# Fitting a minibinder to peptidyl-tRNA hydrolase

This site on peptidyl-tRNA hydrolase sets charged, flexible arginines beside a patch of proline, alanine, leucine and isoleucine. The chemical problem is to cover the nonpolar surface while compensating any polar group that loses its contact with water.

The target sequence is: MVLVTRDDLKLSKGKLAAQCSHAAVHCAMKAKKKAARLYERWNNLGARKIVLRADDEAHLRQLYAKALEGGLVCDLVKDAGHTEIPPGTVTVLGVGPAPRSAVDAITGDLKLL

The 63-residue starting minibinder is: MDWIALYRRLTPEERRAMWAHAGVDPAGAEEFDDEDAEQVIRVFEVLPPEALERFLRWYRENR

Structure prediction before any mutation:
């Protein structure tokens, strides 16, 4: 599972951690429903998560569109408006759990957080 | 072209050649079953590695 953050938002550490957690929970729940084999394998191997950086919302949306077209479990997280950022602000993209080569084809050029 | 249908018809040796052209090493993963392979192929149809696309085109023409 990969969690892609926005470099342009400058979220506090606590907010960023919460948004990444939302992405991880949503992706895991979707995988348990629609890709149970991938969910069970990933979860039984320690539920590994990698946090990566994208430039902005447009970059997240491009990656999201590719993940959807490739048939991968993914989720685009929007903030509910509990903080200083506007409600509906796109914050994090989750991709997976999925085969490493499939995720890497979409996000493999991104840098670690 | 339906890359999943093509993959299902490949021999084990042809599949190894296909993965080599994609830069994928199935032997390096603890688990890489046919469902894993088909999910990777679905992404590669959207984002085709150039060498893989050339190999599959050649394979269809020269089997």
């Amino acid at each position: 599972m990969v969690l892609v953050t926005r470099d342009d938002l400058k979220l506090s550490k606590g907010k960023l951690a919460a948004q990444c957690s939302h992405a991880a929970v949503h992706c895991a729940m979707k995988a348990k429903k629609k890709a149970a084999r991938l969910y069970e394998r990933w979860n039984n191997l320690g539920a590994r998560k990698i946090v990566l950086r994208a430039d902005d919302e447009a970059h997240l949306r491009q990656l999201y569109a590719k993940a959807l077209e490739g048939g991968l479990v993914c989720d685009l997280v929007k903030d509910a408006g509990h903080t200083e950022i506007p409600p509906g602000t796109v914050t994090v993209l989750g991709v997976g759990p999925a085969p490493r080569s499939a995720v890497d084809a979409i996000t493999g050029d991104l840098k670690l957080l | 072209m339906d890359w999943i249908a093509l993959y299902r018809r490949l021999t084990p040796e042809e599949r190894r050649a296909m993965w080599a052209h994609a830069g994928v090493d199935p032997a390096g993963a603890e688990e890489f079953d046919d469902e894993d392979a088909e999910q990777v192929i679905r992404v590669f149809e959207v984002l085709p590695p150039e060498a893989l696309e050339r190999f599959l085109r050649w394979y269809r023409e020269n089997r």

All structures and binding outcomes described here come from computation, and none has been measured.

At the start, binder helix 4 supplies most of the interface. Its V40, V43, F44 and L47 lie against a target surface that includes L72, P99, A102, A105 and I106. The binder's E31, D33, E35 and D36 form salt bridges with the target's R37, R41 or both. Each mutant is made from, and compared with, the best design so far, called the parent.

## The surface around target P99 and R37

What do Q39R and Y59W do together? The predicted effect is strongly negative. In the parent, binder Q39 rests on target P99, while Y59 in binder helix 5 has no lasting contact. The mutant cannot be placed reliably. A new arginine near an arginine-rich surface may be repelled, but neither edit is tested alone.

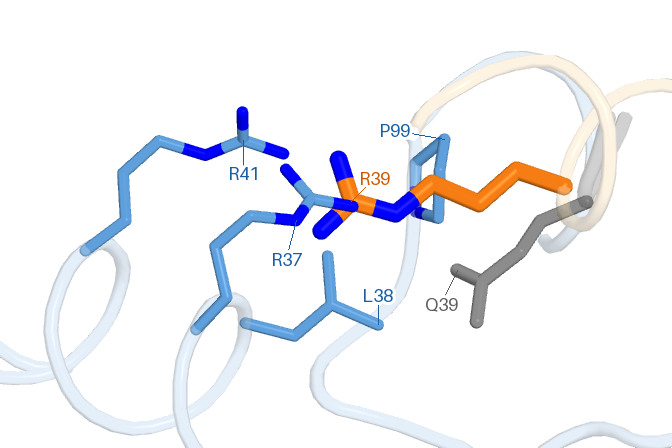
Q39R is overlaid on the parent's pose near target R37, L38, R41 and P99, with the old side chain gray, the new one orange and the target's residues blue. The close-ups each come from a single predicted structure, whose polar contacts are dashed; a bond that most other predictions lack is treated as absent in the text.

How does D33E with D36S fare? It is far inferior by the score. The binder's loop residue D33 pairs with target R37, and its D36 bridges target R37 and R41 while touching P99. No dependable pose emerges after the edits. Serine removes a charge and glutamate lengthens a side chain, and either could disturb the pairing.

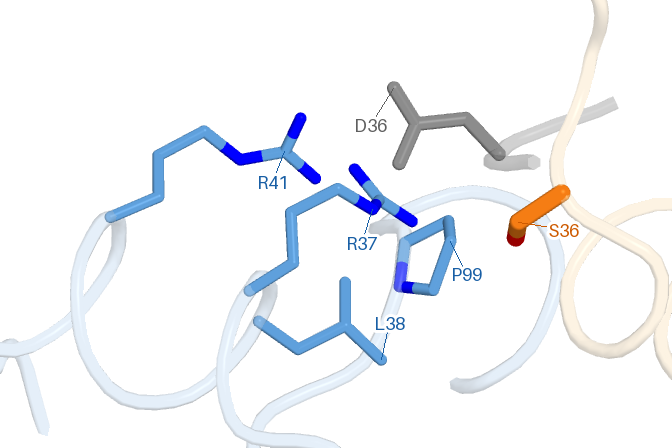
D36S is overlaid on the parent's pose beside target R37, L38, R41 and P99.

## Binder helices 3 and 4 and their adjoining loops

What follows from G28E and L47A? The pair is predicted to be highly beneficial, and this mutant becomes the parent. In binder helix 3, G28 has no steady contact, whereas E28 forms a salt bridge with target R100, hydrogen-bonds to S101 and to the backbone of both residues, and packs against them. On binder helix 4, packing against target K66 and I106 fades to a light touch as L47 becomes alanine.

Elsewhere, binder D25 gains a salt bridge to target R100 and binder F44 reaches target S101, while binder E31 loses its pairing with target R41. The new polar network is a plausible source of the gain, though the two edits are not separated here.

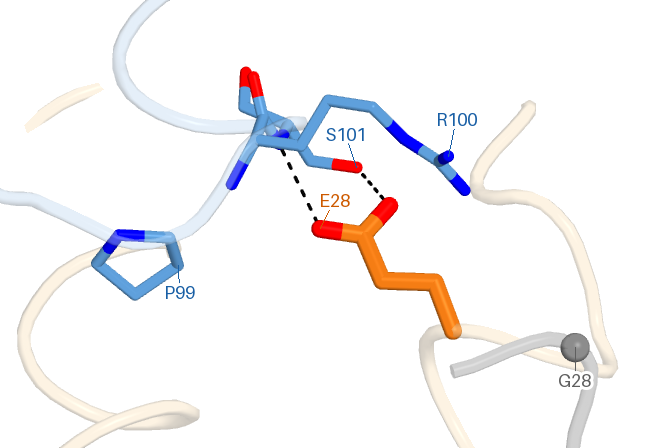
G28E is shown with target P99, R100 and S101.

What happens with D33W and F44S? The predicted effect is large and negative. The edits remove the binder acid that pairs with target R37 and the helix 4 ring that covers target S101 and A105. The mutant's position on the target is uncertain, and both losses could contribute.

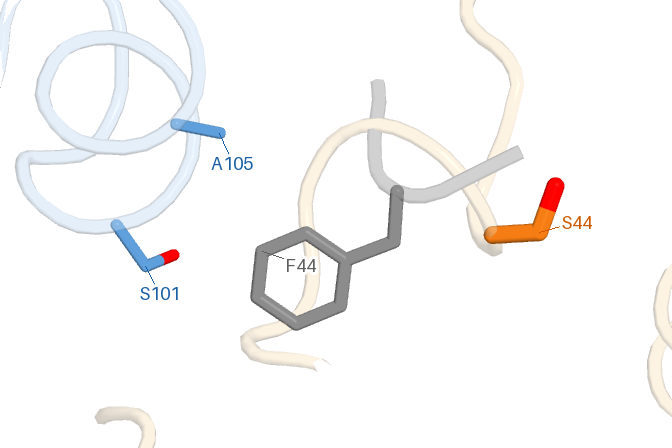
F44S appears beside target S101 and A105.

And D33W alone? This too is far inferior by the score, so the tryptophan is sufficient for a large loss. The parent's salt bridge to target R37 is no longer possible, and no reliable complex is modelled. A bulky indole may fit poorly in this binder loop.

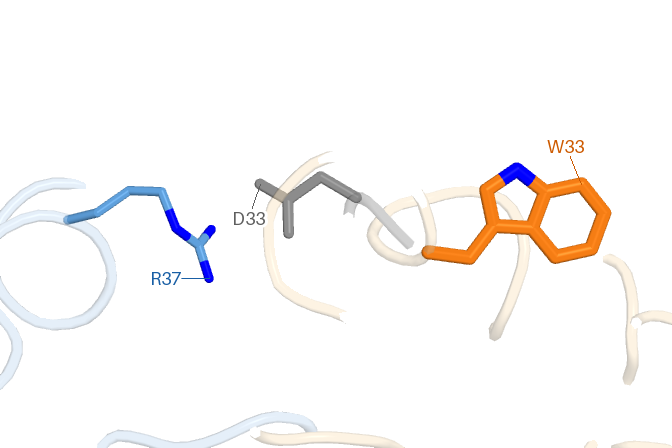
D33W is overlaid on the parent's pose near target R37.

How does the binder respond to D25F? The edit is predicted to be strongly deleterious. Its loop residue D25 forms a salt bridge with target R100, which F25 only grazes. The ring apparently offers too little packing to replace the charge pair.

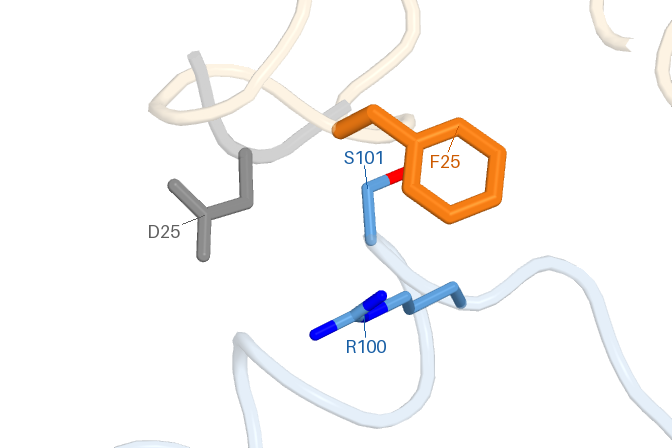
D25F is shown near target R100 and S101, with the parent overlaid on the mutant's pose.

What does V40A do? Its predicted effect is negative. V40 in binder helix 4 sits against target P99 and S101, while alanine just brushes target A102. Binder F32 picks up contact with target P99, but that seemingly does not make up for the missing methyl groups of valine.

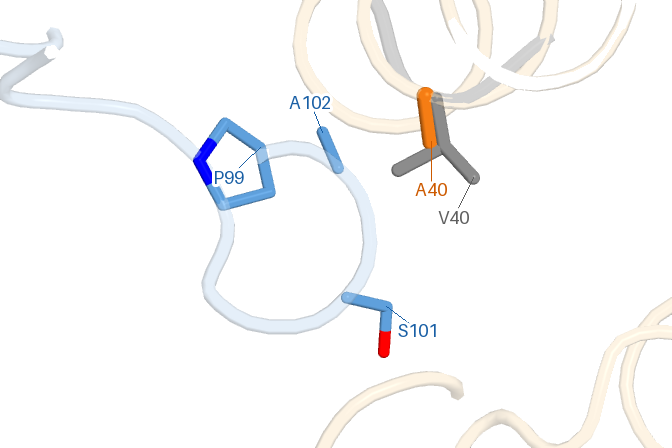
V40A is shown among target P99, S101 and A102.

Where does D25W with E28G rank? It is far inferior to the parent by the score. Both binder acids that pair with target R100 are removed, along with the glutamate's hydrogen bonds around target S101, and the mutant has no trustworthy pose. This fits an important role for that network, without dividing the loss between the edits.

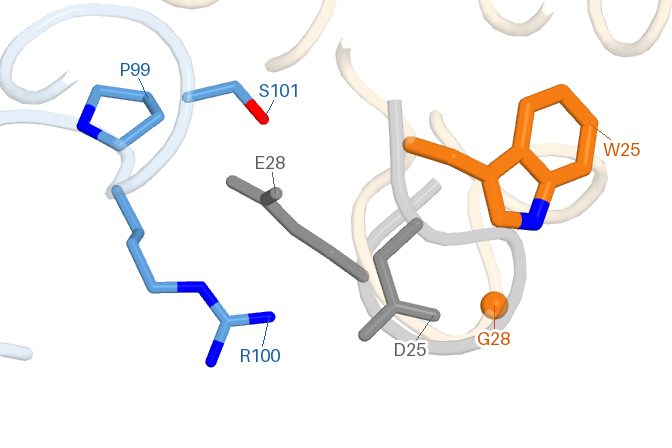
E28G and D25W are overlaid on the parent's pose by target P99, R100 and S101.

What comes of D36M and V43M? Together they are predicted to be highly deleterious. In the parent's helix 4, D36 pairs with target R37 and R41, and V43 nestles among target G70, L72, A102 and I106. The methionines cannot be assigned reliable contacts. Lost charge at one position and crowding at the other are both reasonable explanations.

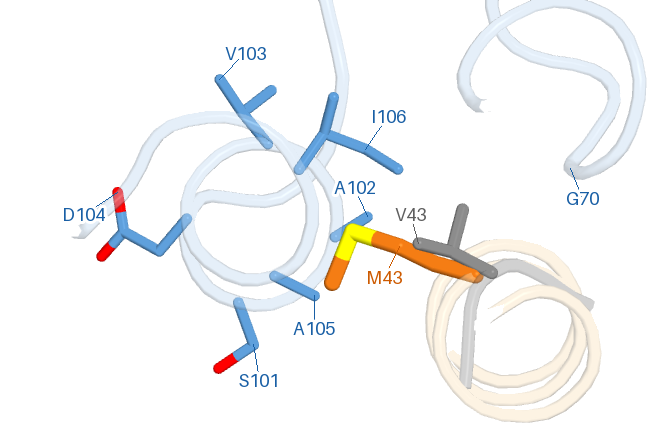
V43M is overlaid on the parent's pose near target G70 and the stretch from S101 to I106.

## The rim facing the target's arginines

What is the effect of A22L with D33Q? The predicted effect is positive, and both edits pass into the new parent. Position 22 in binder helix 2 makes no steady target contact with either side chain. Binder Q33 replaces the salt bridge to target R37 with a hydrogen bond and packing, while binder F44 loses touch with target S101.

A charge at binder position 33 therefore seems dispensable when a polar side chain can still engage the arginine. Leucine might also help within the binder's fold, so neither edit can claim the gain alone.

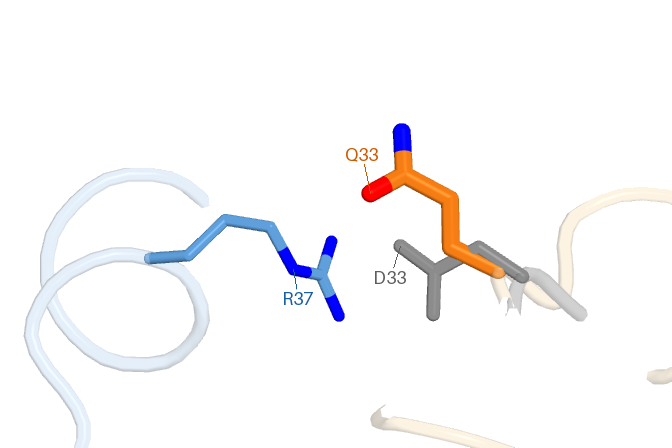
D33Q is shown next to target R37.

How do E28V and E35W compare with this parent? The mutant is far inferior by the score. Binder E28 holds target R100 and S101, and E35 in binder helix 4 pairs with target R37 while leaning on L38. Neither replacement can form a salt bridge, which may be why no convincing pose results.

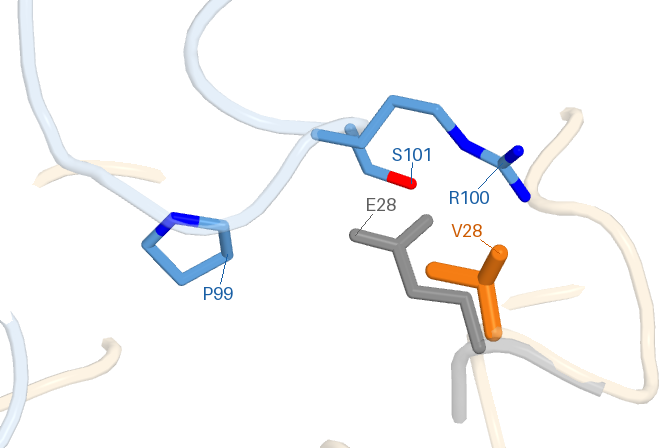
E28V is overlaid on the parent's pose beside target P99, R100 and S101.

What about V24A with E35A? The predicted effect is sharply negative. The edits shorten the binder loop residue that rests on target S101 and remove an acid that pairs with target R37. The mutant's placement is unresolved, and either change could be responsible.

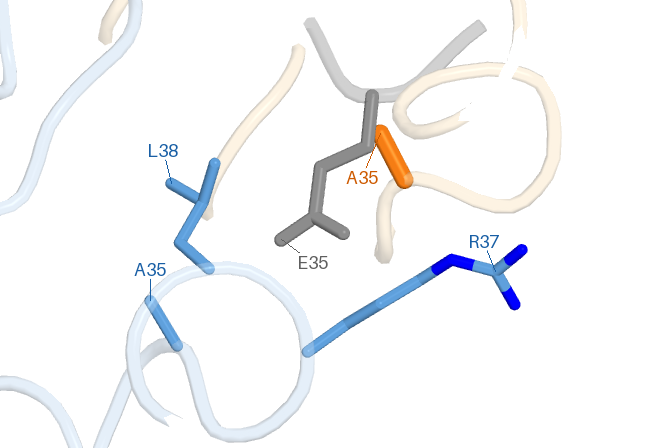
The binder edit E35A is shown with the target's own A35, R37 and L38.

What does E35S do by itself? It is predicted to be strongly deleterious. The parent's salt bridge to target R37 and packing on L38 give way to a complex too uncertain to interpret. This single edit shows that binder position 35 matters to the prediction, probably because glutamate supplies both reach and charge.

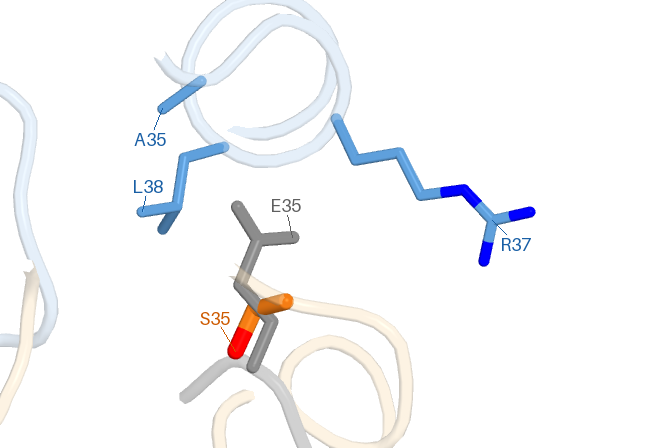
E35S appears near target A35, R37 and L38.

How does E31V turn out? By the score, it is far inferior. E31 in binder helix 3 only skims target R41 in this parent, yet the valine mutant has no reliable pose. The contacts do not explain a loss of this size.

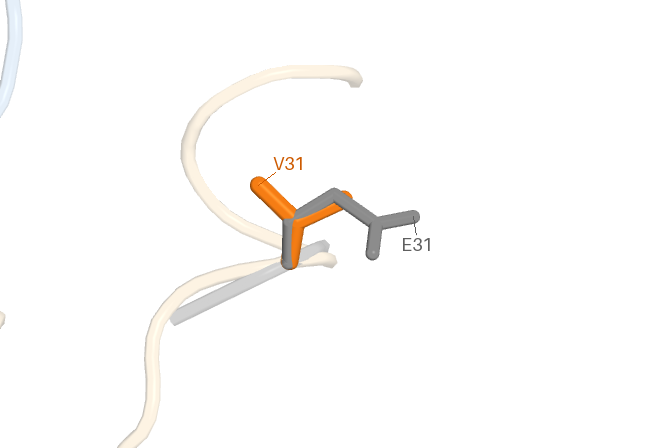
E31V is overlaid on the parent's pose, with no target residue close enough to draw.

## The periphery and centre of the interface

What does P48K change? The edit is predicted to be beneficial and is carried forward. P48, in the binder loop after helix 4, has no steady target contact, whereas K48 lies against target A105. Binder A47 now also packs against that alanine, and binder V46 against target K66. No new salt bridge appears, so the gain may come from added packing or a backbone freed from proline's constraint.

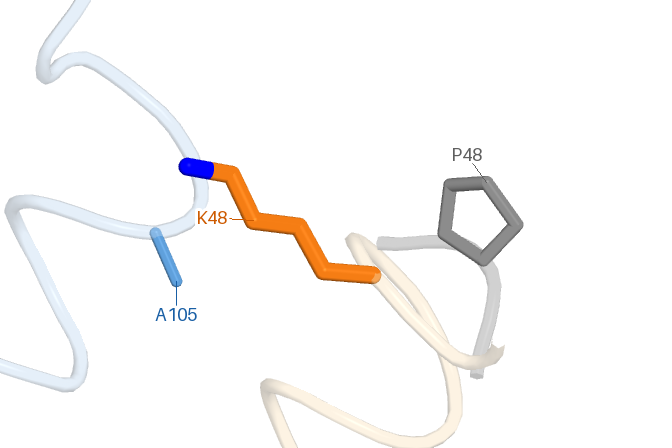
P48K is shown by target A105, with the earlier parent overlaid on the mutant's pose.

What is the result of E30K? It is predicted to be about neutral, and the parent is kept. Neither side chain at this position in binder helix 3 makes lasting contact with the target, which may explain why reversing the charge matters so little.

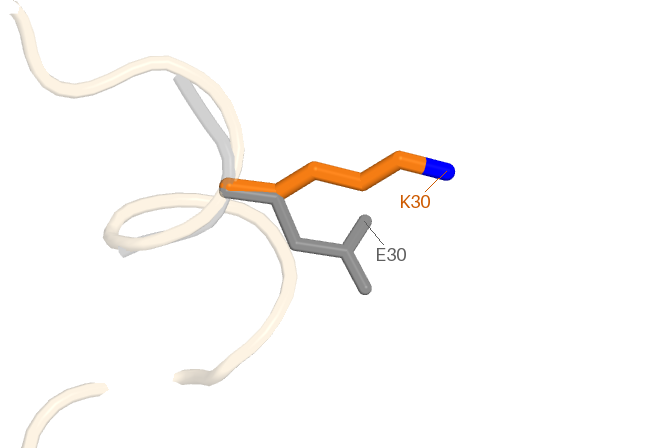
E30K is shown with no target residue near enough to draw.

How do D36N and F44Q fare together? Their predicted effect is strongly negative. Binder N36 still touches target P99 but lacks the salt bridges to R37 and R41, and binder Q44 keeps the contact with target A105. Binder D25 and E28 also lose their salt bridges to target R100, and binder Q33 its packing on target R37. Asparagine's similar shape suggests that charge matters at position 36, although losing the aromatic ring may contribute.

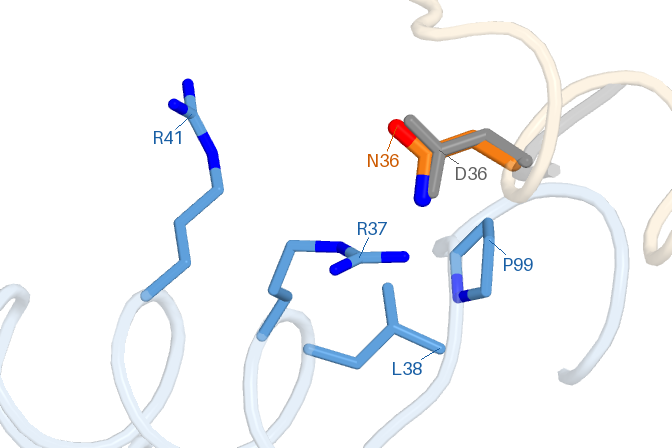
D36N is shown with target R37, L38, R41 and P99.

What happens with V24N and E28L? This mutant is far inferior by the score. Binder N24 trades packing on target S101 for a hydrogen bond. Binder L28 still touches that serine, but loses glutamate's hydrogen bonds and its salt bridge to target R100. Nonpolar contact seems a poor substitute for that network, though the edits are not isolated.

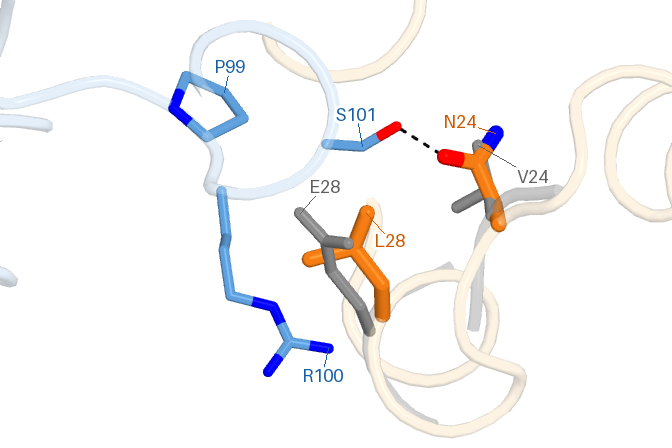
E28L and V24N appear beside target P99, R100 and S101.

## The whole interface

The best design overall carries A22L, G28E, D33Q, L47A and P48K. It is far superior to the start by the score, and its interface is modelled with confidence.

Its sequence is: MDWIALYRRLTPEERRAMWAHLGVDPAEAEEFQDEDAEQVIRVFEVAKPEALERFLRWYRENR

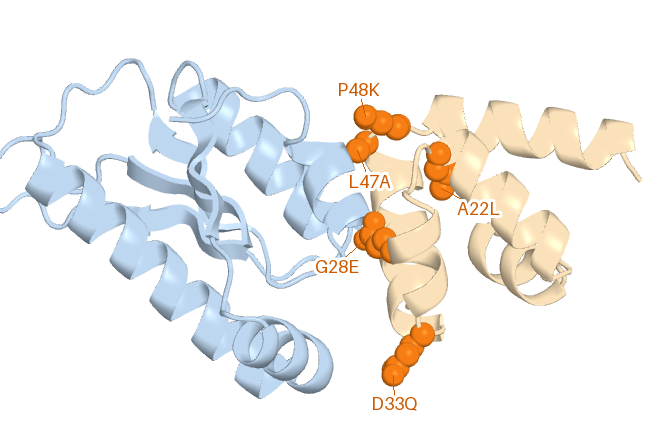
The final complex shows the target in pale blue and the binder in pale orange, with side chains that differ from the start as orange spheres.

The predictions favor acids placed to meet the target's arginines. Binder D25 and E28 engage target R100, with E28 also hydrogen-bonding to the target backbone and S101. Binder E35 pairs with target R37, and binder D36 with target R37 and R41. Single edits support D25 and E35, while the evidence for E28 and D36 comes from paired edits. Binder E31 is also favored over valine despite its faint contact, and position 33 accepts a neutral glutamine.

Alongside these charges, the predictions favor close packing: binder V40 on target P99 and S101, and binder K48 on target A105. The binder's nonpolar V24, V43, F44, V46 and A47 extend that surface, and its Q39 hydrogen-bonds to the backbone of target G71, though none of these is tested alone.

For the binder, the predictions argue against removing the acids at 25, 28, 31, 35 and 36, placing large aromatic rings at 25 or 33, and shrinking V40.